Interviewer: How does a binder grip a surface where acidic side chains lie among aromatic and greasy ones? That is the problem posed by this bacterial DUF2262 domain-containing protein.

The target is: MWDRKNEDRPGRYGDLGKFITDPDKLELDQHALVYISAEEDYDIAVDLEGQEEKFDALRPSIAFVAKNICRLDDLVQRYDRERERGGGRFPYSLNLVYVDEPYLILEYCGMIENTTFDVVFRREDGKFILEGFGMRNNLPPDWSVEFA

The starting minibinder is: MSRKAEMYEQVREIRELQRERGIPPDPYEVRQLDPDDPDSPYALVDRDGNPVPLQEELRRLRA

In silico complex, binder last:
């Protein structure tokens, strides 16, 4: 039986010191980035541009991202399928998350080089409510993720 | 506020103005005008790949 422990998943073991899940151990780098390890092999950066002075206050929100990004990404894909394009695969890859309360912004790589497709959640009443989908807004408010 | 959140709020206003004028929404994608400059403004990218800066589009729609 071959030993599969030598198979590394992208971003899982290479820089584990950068990808932290404990909110008390998070570190803000010189580019306003916080590297987190998320569930199900998502390793992402949270961008605190313009919010660097609030880093300690934002630790719970960053931990929320680390815990829930897969659920947020799944909601985005379900919304796209059911309300936007119907069938087919959501064509964008998640790149970066902005935490800028009341907003949580999932930045996806766009289809055109050097563009983004941004999905915006607003924090409200113990939920993150999907509010922006690319260039669209005024979405129905019934697409949300509860706080854990 | 981050530049990304400011961009989102500008997009909201653009979409509100487009809706008021009966203009159908345009591409889902946004680009920084100079990708090598993190402080450069954001632009809407049309289906031909041509950028229109968000503030320029706002001025056109507000006129």
């Amino acid at each position: 039986m071959w030993d599969r422990k030598n198979e590394d998943r992208p971003g899982r073991y290479g820089d584990l010191g950068k990808f932290i899940t404990d909110p008390d151990k998070l570190e803000l780098d010189q580019h306003a980035l916080v590297y987190i390890s998320a569930e199900e092999d998502y390793d992402i950066a949270v961008d605190l541009e313009g919010q660097e002075e609030k880093f300690d206050a934002l630790r719970p929100s960053i931990a929320f991202v680390a815990k829930n990004i897969c659920r947020l990404d799944d909601l985005v894909q379900r919304y796209d399928r059911e309300r936007e394009r119907g069938g087919g695969r959501f064509p964008y890859s998640l790149n970066l998350v902005y935490v800028d309360e009341p907003y949580l912004i999932l930045e996806y790589c766009g289809m055109i080089e050097n563009t983004t497709f941004d999905v915006v959640f607003r924090r409200e009443d113990g939920k993150f409510i999907l509010e922006g989908f690319g260039m669209r807004n005024n979405l129905p408010p019934d697409w949300s993720v509860e706080f854990a | 506020m981050s530049r990304k959140a400011e961009m989102y709020e500008q997009v909201r206003e653009i979409r509100e103005l487009q809706r008021e004028r009966g203009i159908p929404p345009d591409p889902y994608e946004v680009r920084q005008l100079d990708p090598d400059d993190p402080d450069s403004p954001y632009a809407l990218v049309d289906r031909d790949g041509n950028p229109v800066p968000l503030q320029e589009e706002l001025r056109r729609l507000r006129a």

Designer: Polar groups need partners when they lose water, while nonpolar ones favor burial. All structures and binding effects discussed here are computed, not measured. Each trial makes swaps in the binder that is best so far, the template.

Interviewer: What does p.Arg19Ser do?

Designer: Arg19, in the first helix, grazes target Asn137 and Asn138. The variant ranks higher and becomes the template. Serine has no lasting contact, but binder Arg31 gains a hydrogen bond to the target's Glu113 backbone, so the benefit may be indirect.

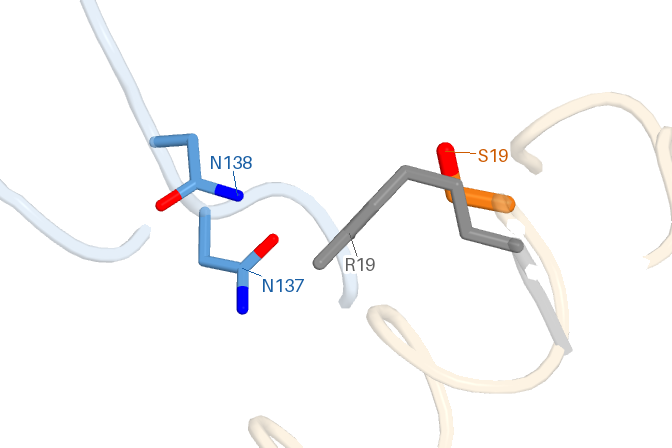
The p.Arg19Ser swap near Asn137 and Asn138, with the old side chain gray, the new orange and target residues blue. Each close-up shows one of several predicted models, with close polar atoms joined by dashes; a bond that most other predictions lack is treated as absent in the text.

Interviewer: And p.Ser2Thr + p.Pro27Gln?

Designer: Both sit in loops. Ser2 touches target Glu49 and hydrogen-bonds to Asp100, while Pro27 has no stable partner. The pair ranks far lower. No reliable bound arrangement emerges, and neither swap can be singled out.

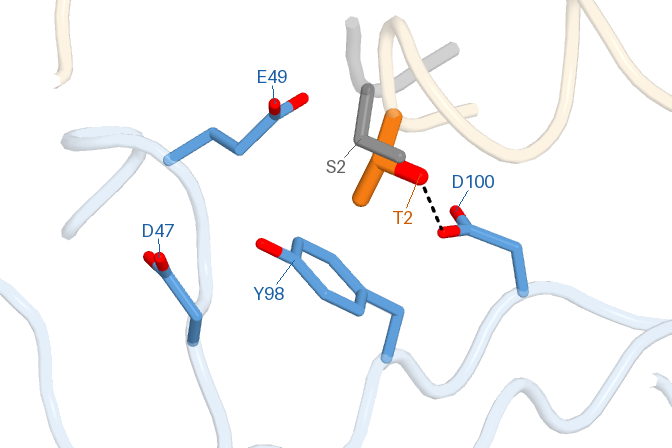
The p.Ser2Thr swap beside target Glu49, Tyr98 and Asp100.

Interviewer: What about p.Tyr8Ile + p.Glu29Ser?

Designer: Helical Tyr8 lies against target Tyr103 and Val120 and hydrogen-bonds to Glu131. Glu29, on the first strand, bonds to target Tyr92, Thr115 and the backbone of Met111 and Ile112. The calculation strongly disfavors this pair and cannot place the binder confidently. Isoleucine lacks the hydroxyl, and serine probably lacks the reach.

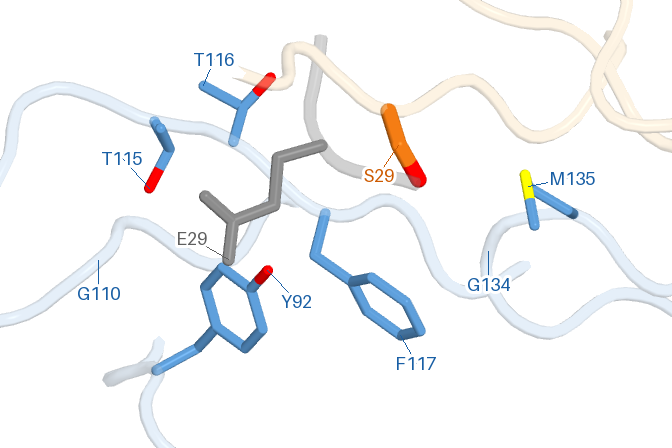
The p.Glu29Ser swap near target Tyr92, Gly110 and Thr115.

Interviewer: How does p.Tyr8Asp + p.Val45Ala fare?

Designer: Besides that tyrosine, it changes second-strand Val45, which rests on target Ile112 and Thr115. It underperforms badly in silico, with no dependable pose. Both swaps remove nonpolar surface, and aspartate may repel target Glu131.

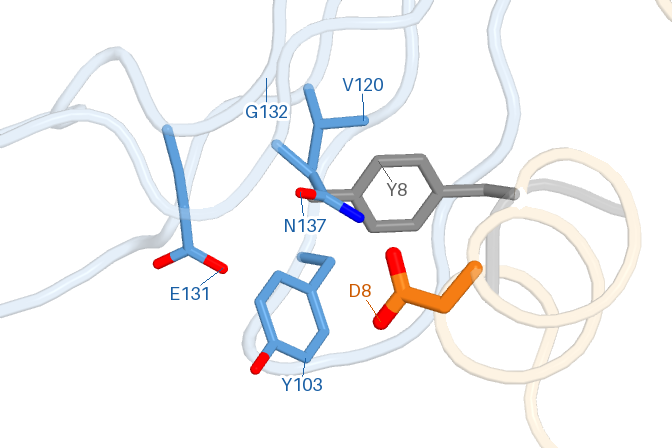
The p.Tyr8Asp swap among target Tyr103, Val120 and Glu131.

Interviewer: And p.Asp26Glu?

Designer: Loop residue Asp26 only brushes target Met135. The ranking hardly moves, so the template stays. Glutamate keeps the charge and finds no steady partner, which may be why.

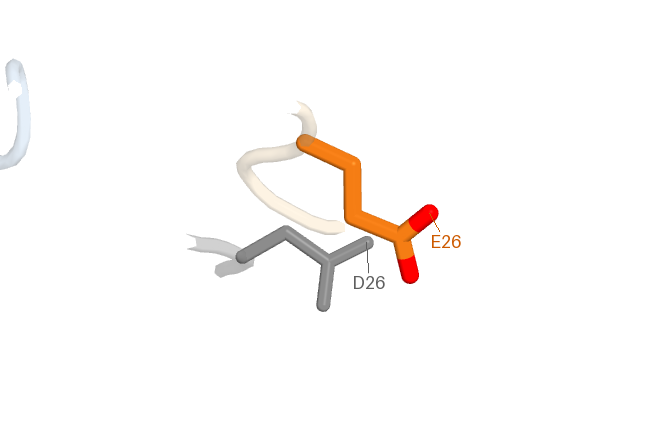
The binder's p.Asp26Glu swap.

Interviewer: What happens with p.Glu29Gln + p.Asp46Glu?

Designer: Glu29 holds the hydrogen-bond network I described, and second-strand Asp46 skims target Ile112. This variant ranks much lower, and its placement is uncertain. A neutral amide may suit the target's backbone NH groups less than a carboxylate does, though the other swap could contribute.

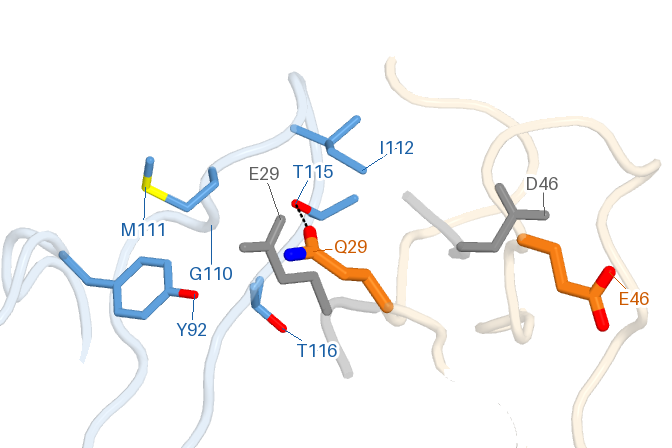
The p.Glu29Gln + p.Asp46Glu swaps near target Tyr92, Met111, Ile112 and Thr115.

Interviewer: And p.Ser2Tyr + p.Met7Lys?

Designer: Ser2 bonds to target Asp100, and helical Met7 just reaches target Asp118. The pair is heavily disfavored. No trustworthy pose shows why, but a bulky ring might disrupt the serine's close fit.

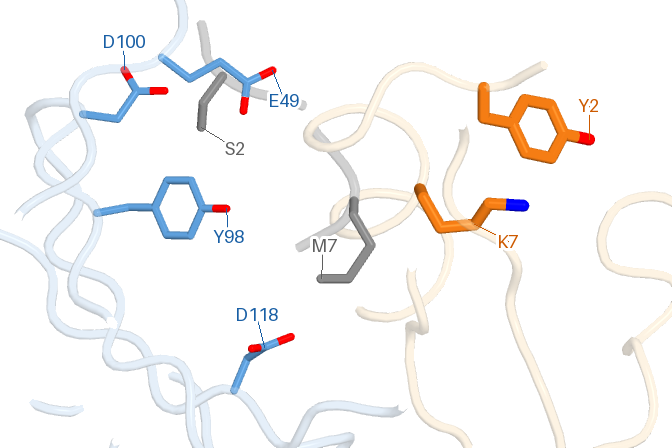
The p.Ser2Tyr + p.Met7Lys variant overlaid on the earlier pose, near target Asp100 and Asp118.

Interviewer: What of p.Arg15Glu?

Designer: Arg15 extends from the helix onto target Met135 and Asn137. Reversing its charge ranks far lower. The binder has no convincing placement, plausibly because an acidic target disfavors added negative charge.

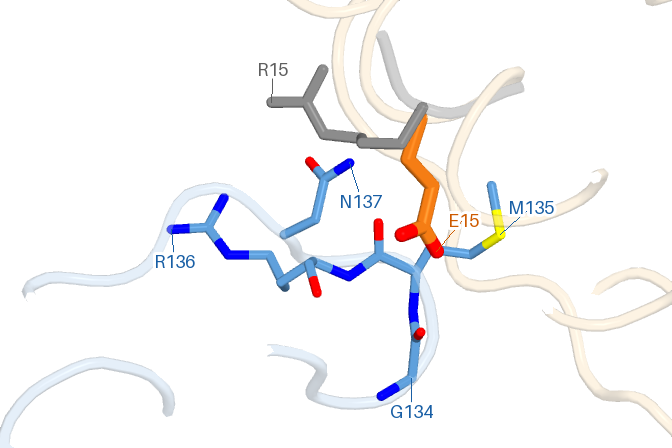
The p.Arg15Glu variant overlaid on the earlier pose, near target Met135 and Asn137.

Interviewer: And p.Tyr8Leu + p.Tyr28Ile?

Designer: Tyr8 covers target Tyr103 and Val120, while loop residue Tyr28 leans on target Met135. The variant greatly underperforms in silico, leaving its pose unresolved. Greasy bulk apparently cannot replace at least one of these tyrosines.

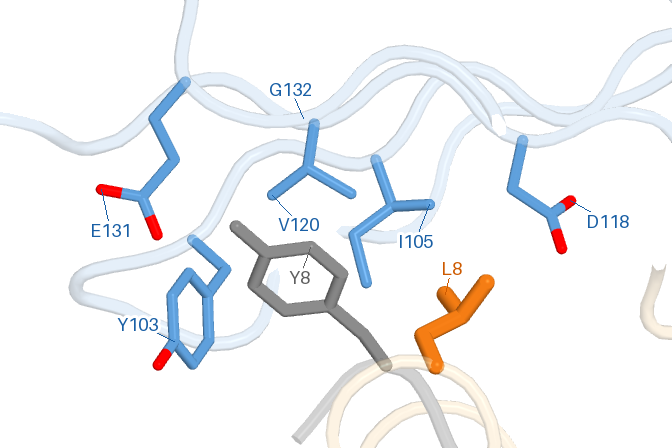
The p.Tyr8Leu swap overlaid on the earlier pose, near target Tyr103, Val120 and Glu131.

Interviewer: How about p.Ser2Thr + p.Pro25Gln?

Designer: Ser2 contacts target Glu49 and Asp100, and loop residue Pro25 grazes target Arg136. The calculation favors this pair, making it the template. Threonine keeps the bonds to Asp100 and nestles against it, while Gln25 settles onto Arg136. Binder Tyr28 also gains a backbone bond to target Gly134. Removing proline may let the loop fit better, but the credit cannot be divided.

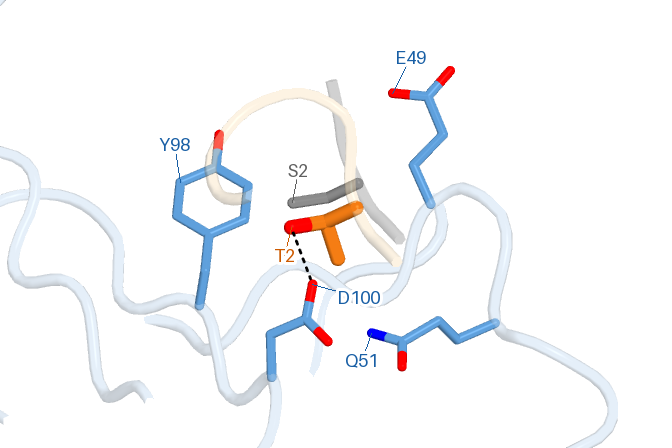
The p.Ser2Thr swap near target Gln51, Tyr98 and Asp100.

Interviewer: And p.Ala5Gly + p.Glu6Arg?

Designer: In the helix, Ala5 touches target Asp100, and Glu6 has no regular contact. The result ranks lower. Gly5 bonds to Asp100 through its backbone, but binder Glu9 loses its bond to target Tyr103. Either swap might shift the helix.

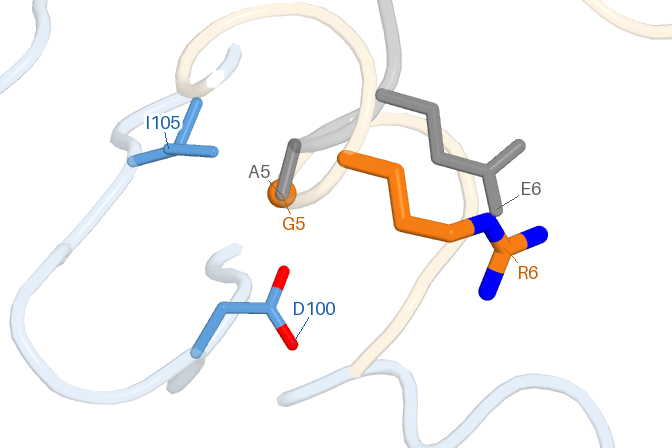
The p.Ala5Gly + p.Glu6Arg swaps near target Asp100 and Ile105.

Interviewer: What does p.Asp26Glu + p.Pro27Gln give?

Designer: Asp26 now lacks a partner, while Pro27 rests on target Phe117 and Arg136. This pair outperforms the template in silico and replaces it. Gln27 lies against Phe117 and hydrogen-bonds to the target backbone at Phe133 and Met135, while Glu26 merely brushes Met135. The amide is the likelier contributor, since p.Asp26Glu alone was neutral on an earlier template. Yet p.Pro27Gln was also in a strongly disfavored pair, so context seems to matter.

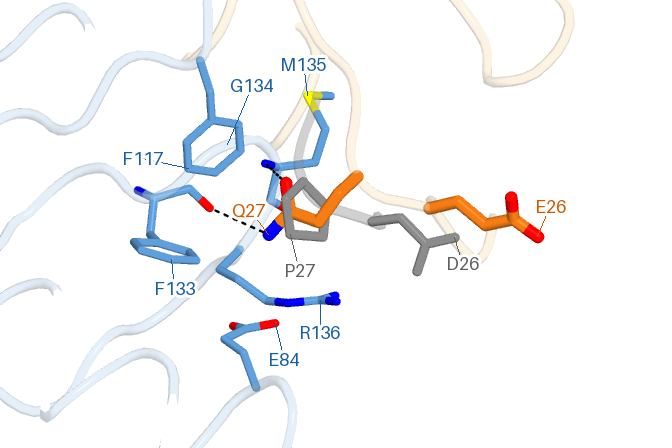
The p.Asp26Glu + p.Pro27Gln swaps near target Phe117, Phe133 and Met135.

Interviewer: And p.Gln10Lys?

Designer: Helical Gln10 makes no sustained target contact. The swap ranks far lower. Lysine makes none either, so the contacts do not explain this.

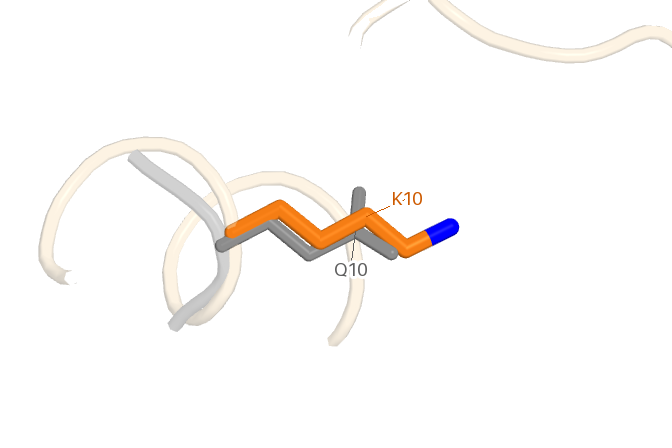
The binder's p.Gln10Lys swap.

Interviewer: What about p.Arg3Lys + p.Ala5Gly?

Designer: Early in the helix, Arg3 forms a salt bridge with target Glu49, and Ala5 touches target Asp100. The combination is favored and becomes the template. Lys3 loses the bridge, Gly5's backbone bonds to Asp100, and binder Arg12 gains packing against target Tyr103. The helix may sit closer, but glycine made that same bond in a lower-ranking pair, so it is not the whole explanation.

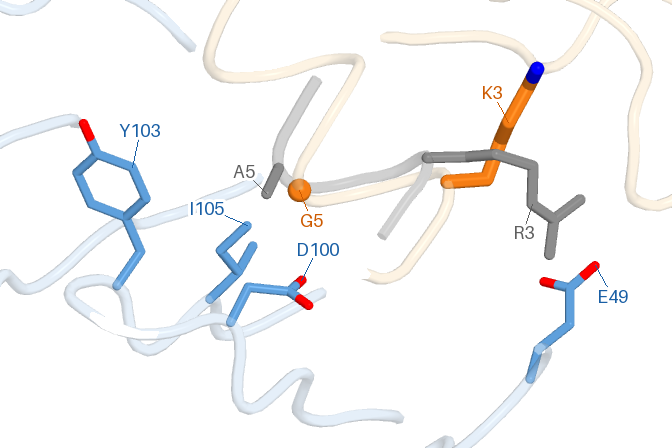
The p.Arg3Lys + p.Ala5Gly swaps near target Glu49, Asp100 and Tyr103.

Interviewer: And p.Ile14Phe + p.Pro51Val?

Designer: Neither helical Ile14 nor third-strand Pro51 engages the target steadily. The ranking is essentially level, and the template stands. Their replacements also stay off the interface, which probably explains it.

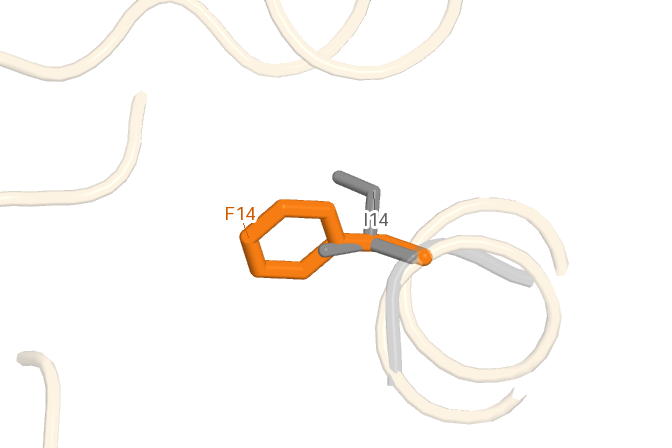
The binder's p.Ile14Phe swap.

Interviewer: How does p.Tyr8Phe do?

Designer: Tyr8 now touches target Tyr103, Val120 and Met135 and still bonds to Glu131. The calculation strongly disfavors the swap. Phenylalanine keeps Tyr103 and Val120 and reaches target Asn137, but loses Glu131 and Met135. Binder Gln25 loses contacts too. Only the hydroxyl is removed, so its hydrogen bond appears important.

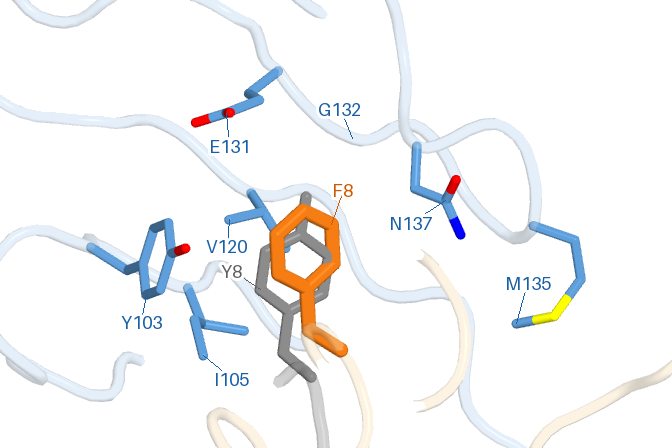
The p.Tyr8Phe swap among target Tyr103, Val120 and Glu131.

Interviewer: And p.Arg31Thr?

Designer: Arg31, on the first strand, bonds to the target's Glu113 backbone and lies over Thr115. Threonine underperforms by a wide margin in silico. It bonds to the target's Asn114 backbone instead, and packing is lost at binder Tyr8, Arg12 and Gln25. The shorter side chain may reseat the binder.

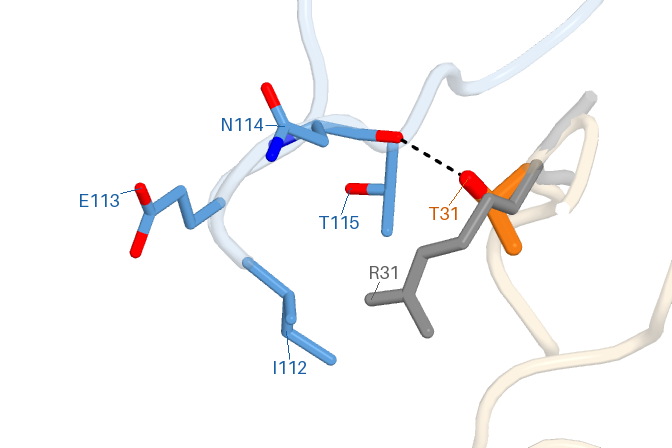
The p.Arg31Thr swap beside target Glu113, Asn114 and Thr115.

Interviewer: What about p.Arg47Lys?

Designer: Loop residue Arg47 lightly touches target Ile112. Lysine ranks much lower. It keeps the charge but has no stable contact, while binder Tyr8 and Gln25 lose some of theirs. The local contacts offer no clear reason.

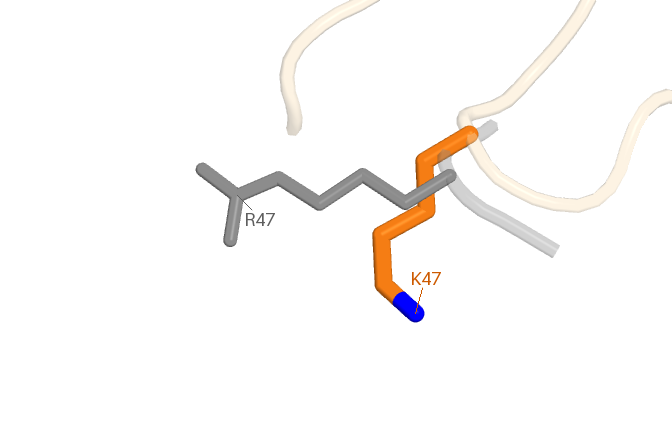
The p.Arg47Lys swap, with the old binder overlaid on the new pose.

Interviewer: Which design is best overall?

Designer: The one carrying p.Ser2Thr + p.Arg3Lys + p.Ala5Gly + p.Arg19Ser + p.Pro25Gln + p.Asp26Glu + p.Pro27Gln. It ranks far higher than the start, with a confidently predicted interface.

Its sequence is: MTKKGEMYEQVREIRELQSERGIPQEQYEVRQLDPDDPDSPYALVDRDGNPVPLQEELRRLRA

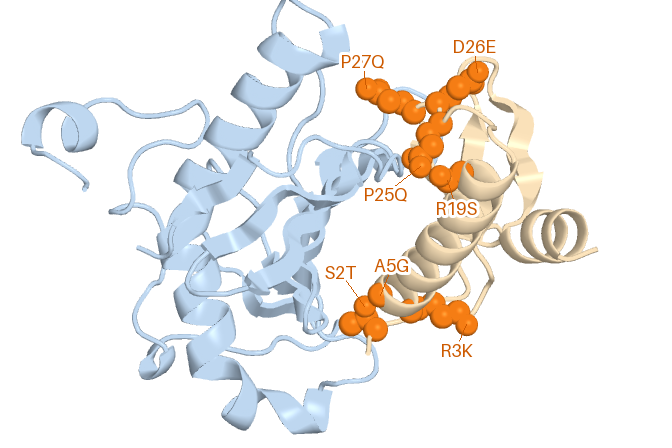
The final complex, with the target pale blue, the binder pale orange and changed side chains as orange spheres.

Interviewer: So what does this target want from a binder?

Designer: The predictions favor a partner for each of several target acids: a small hydroxyl residue at binder position 2 for Asp100, Lys4 for Glu107 and Asp118, and Tyr8 and Arg12 for Glu131. Position 8 appears to need its hydroxyl as well as its ring, while the roles of Lys4 and Arg12 rest on modelled contacts alone.

Along the binder's strand, they favor Glu29's carboxylate, Val30's backbone pairing with target Thr116, and Arg31's long reach. Nonpolar Met7, Val11, Val30 and Leu44 cover target Met135. Glutamines at binder positions 25 and 27, each introduced alongside another swap, fit against the target's stretch from Phe133 to Asn138.

The predictions argue against an acid at binder position 15 and against replacing Tyr8, Arg31 or, on paired evidence, Glu29. They also disfavor lysine at 10 or 47, so a position with little target contact is not necessarily free to change.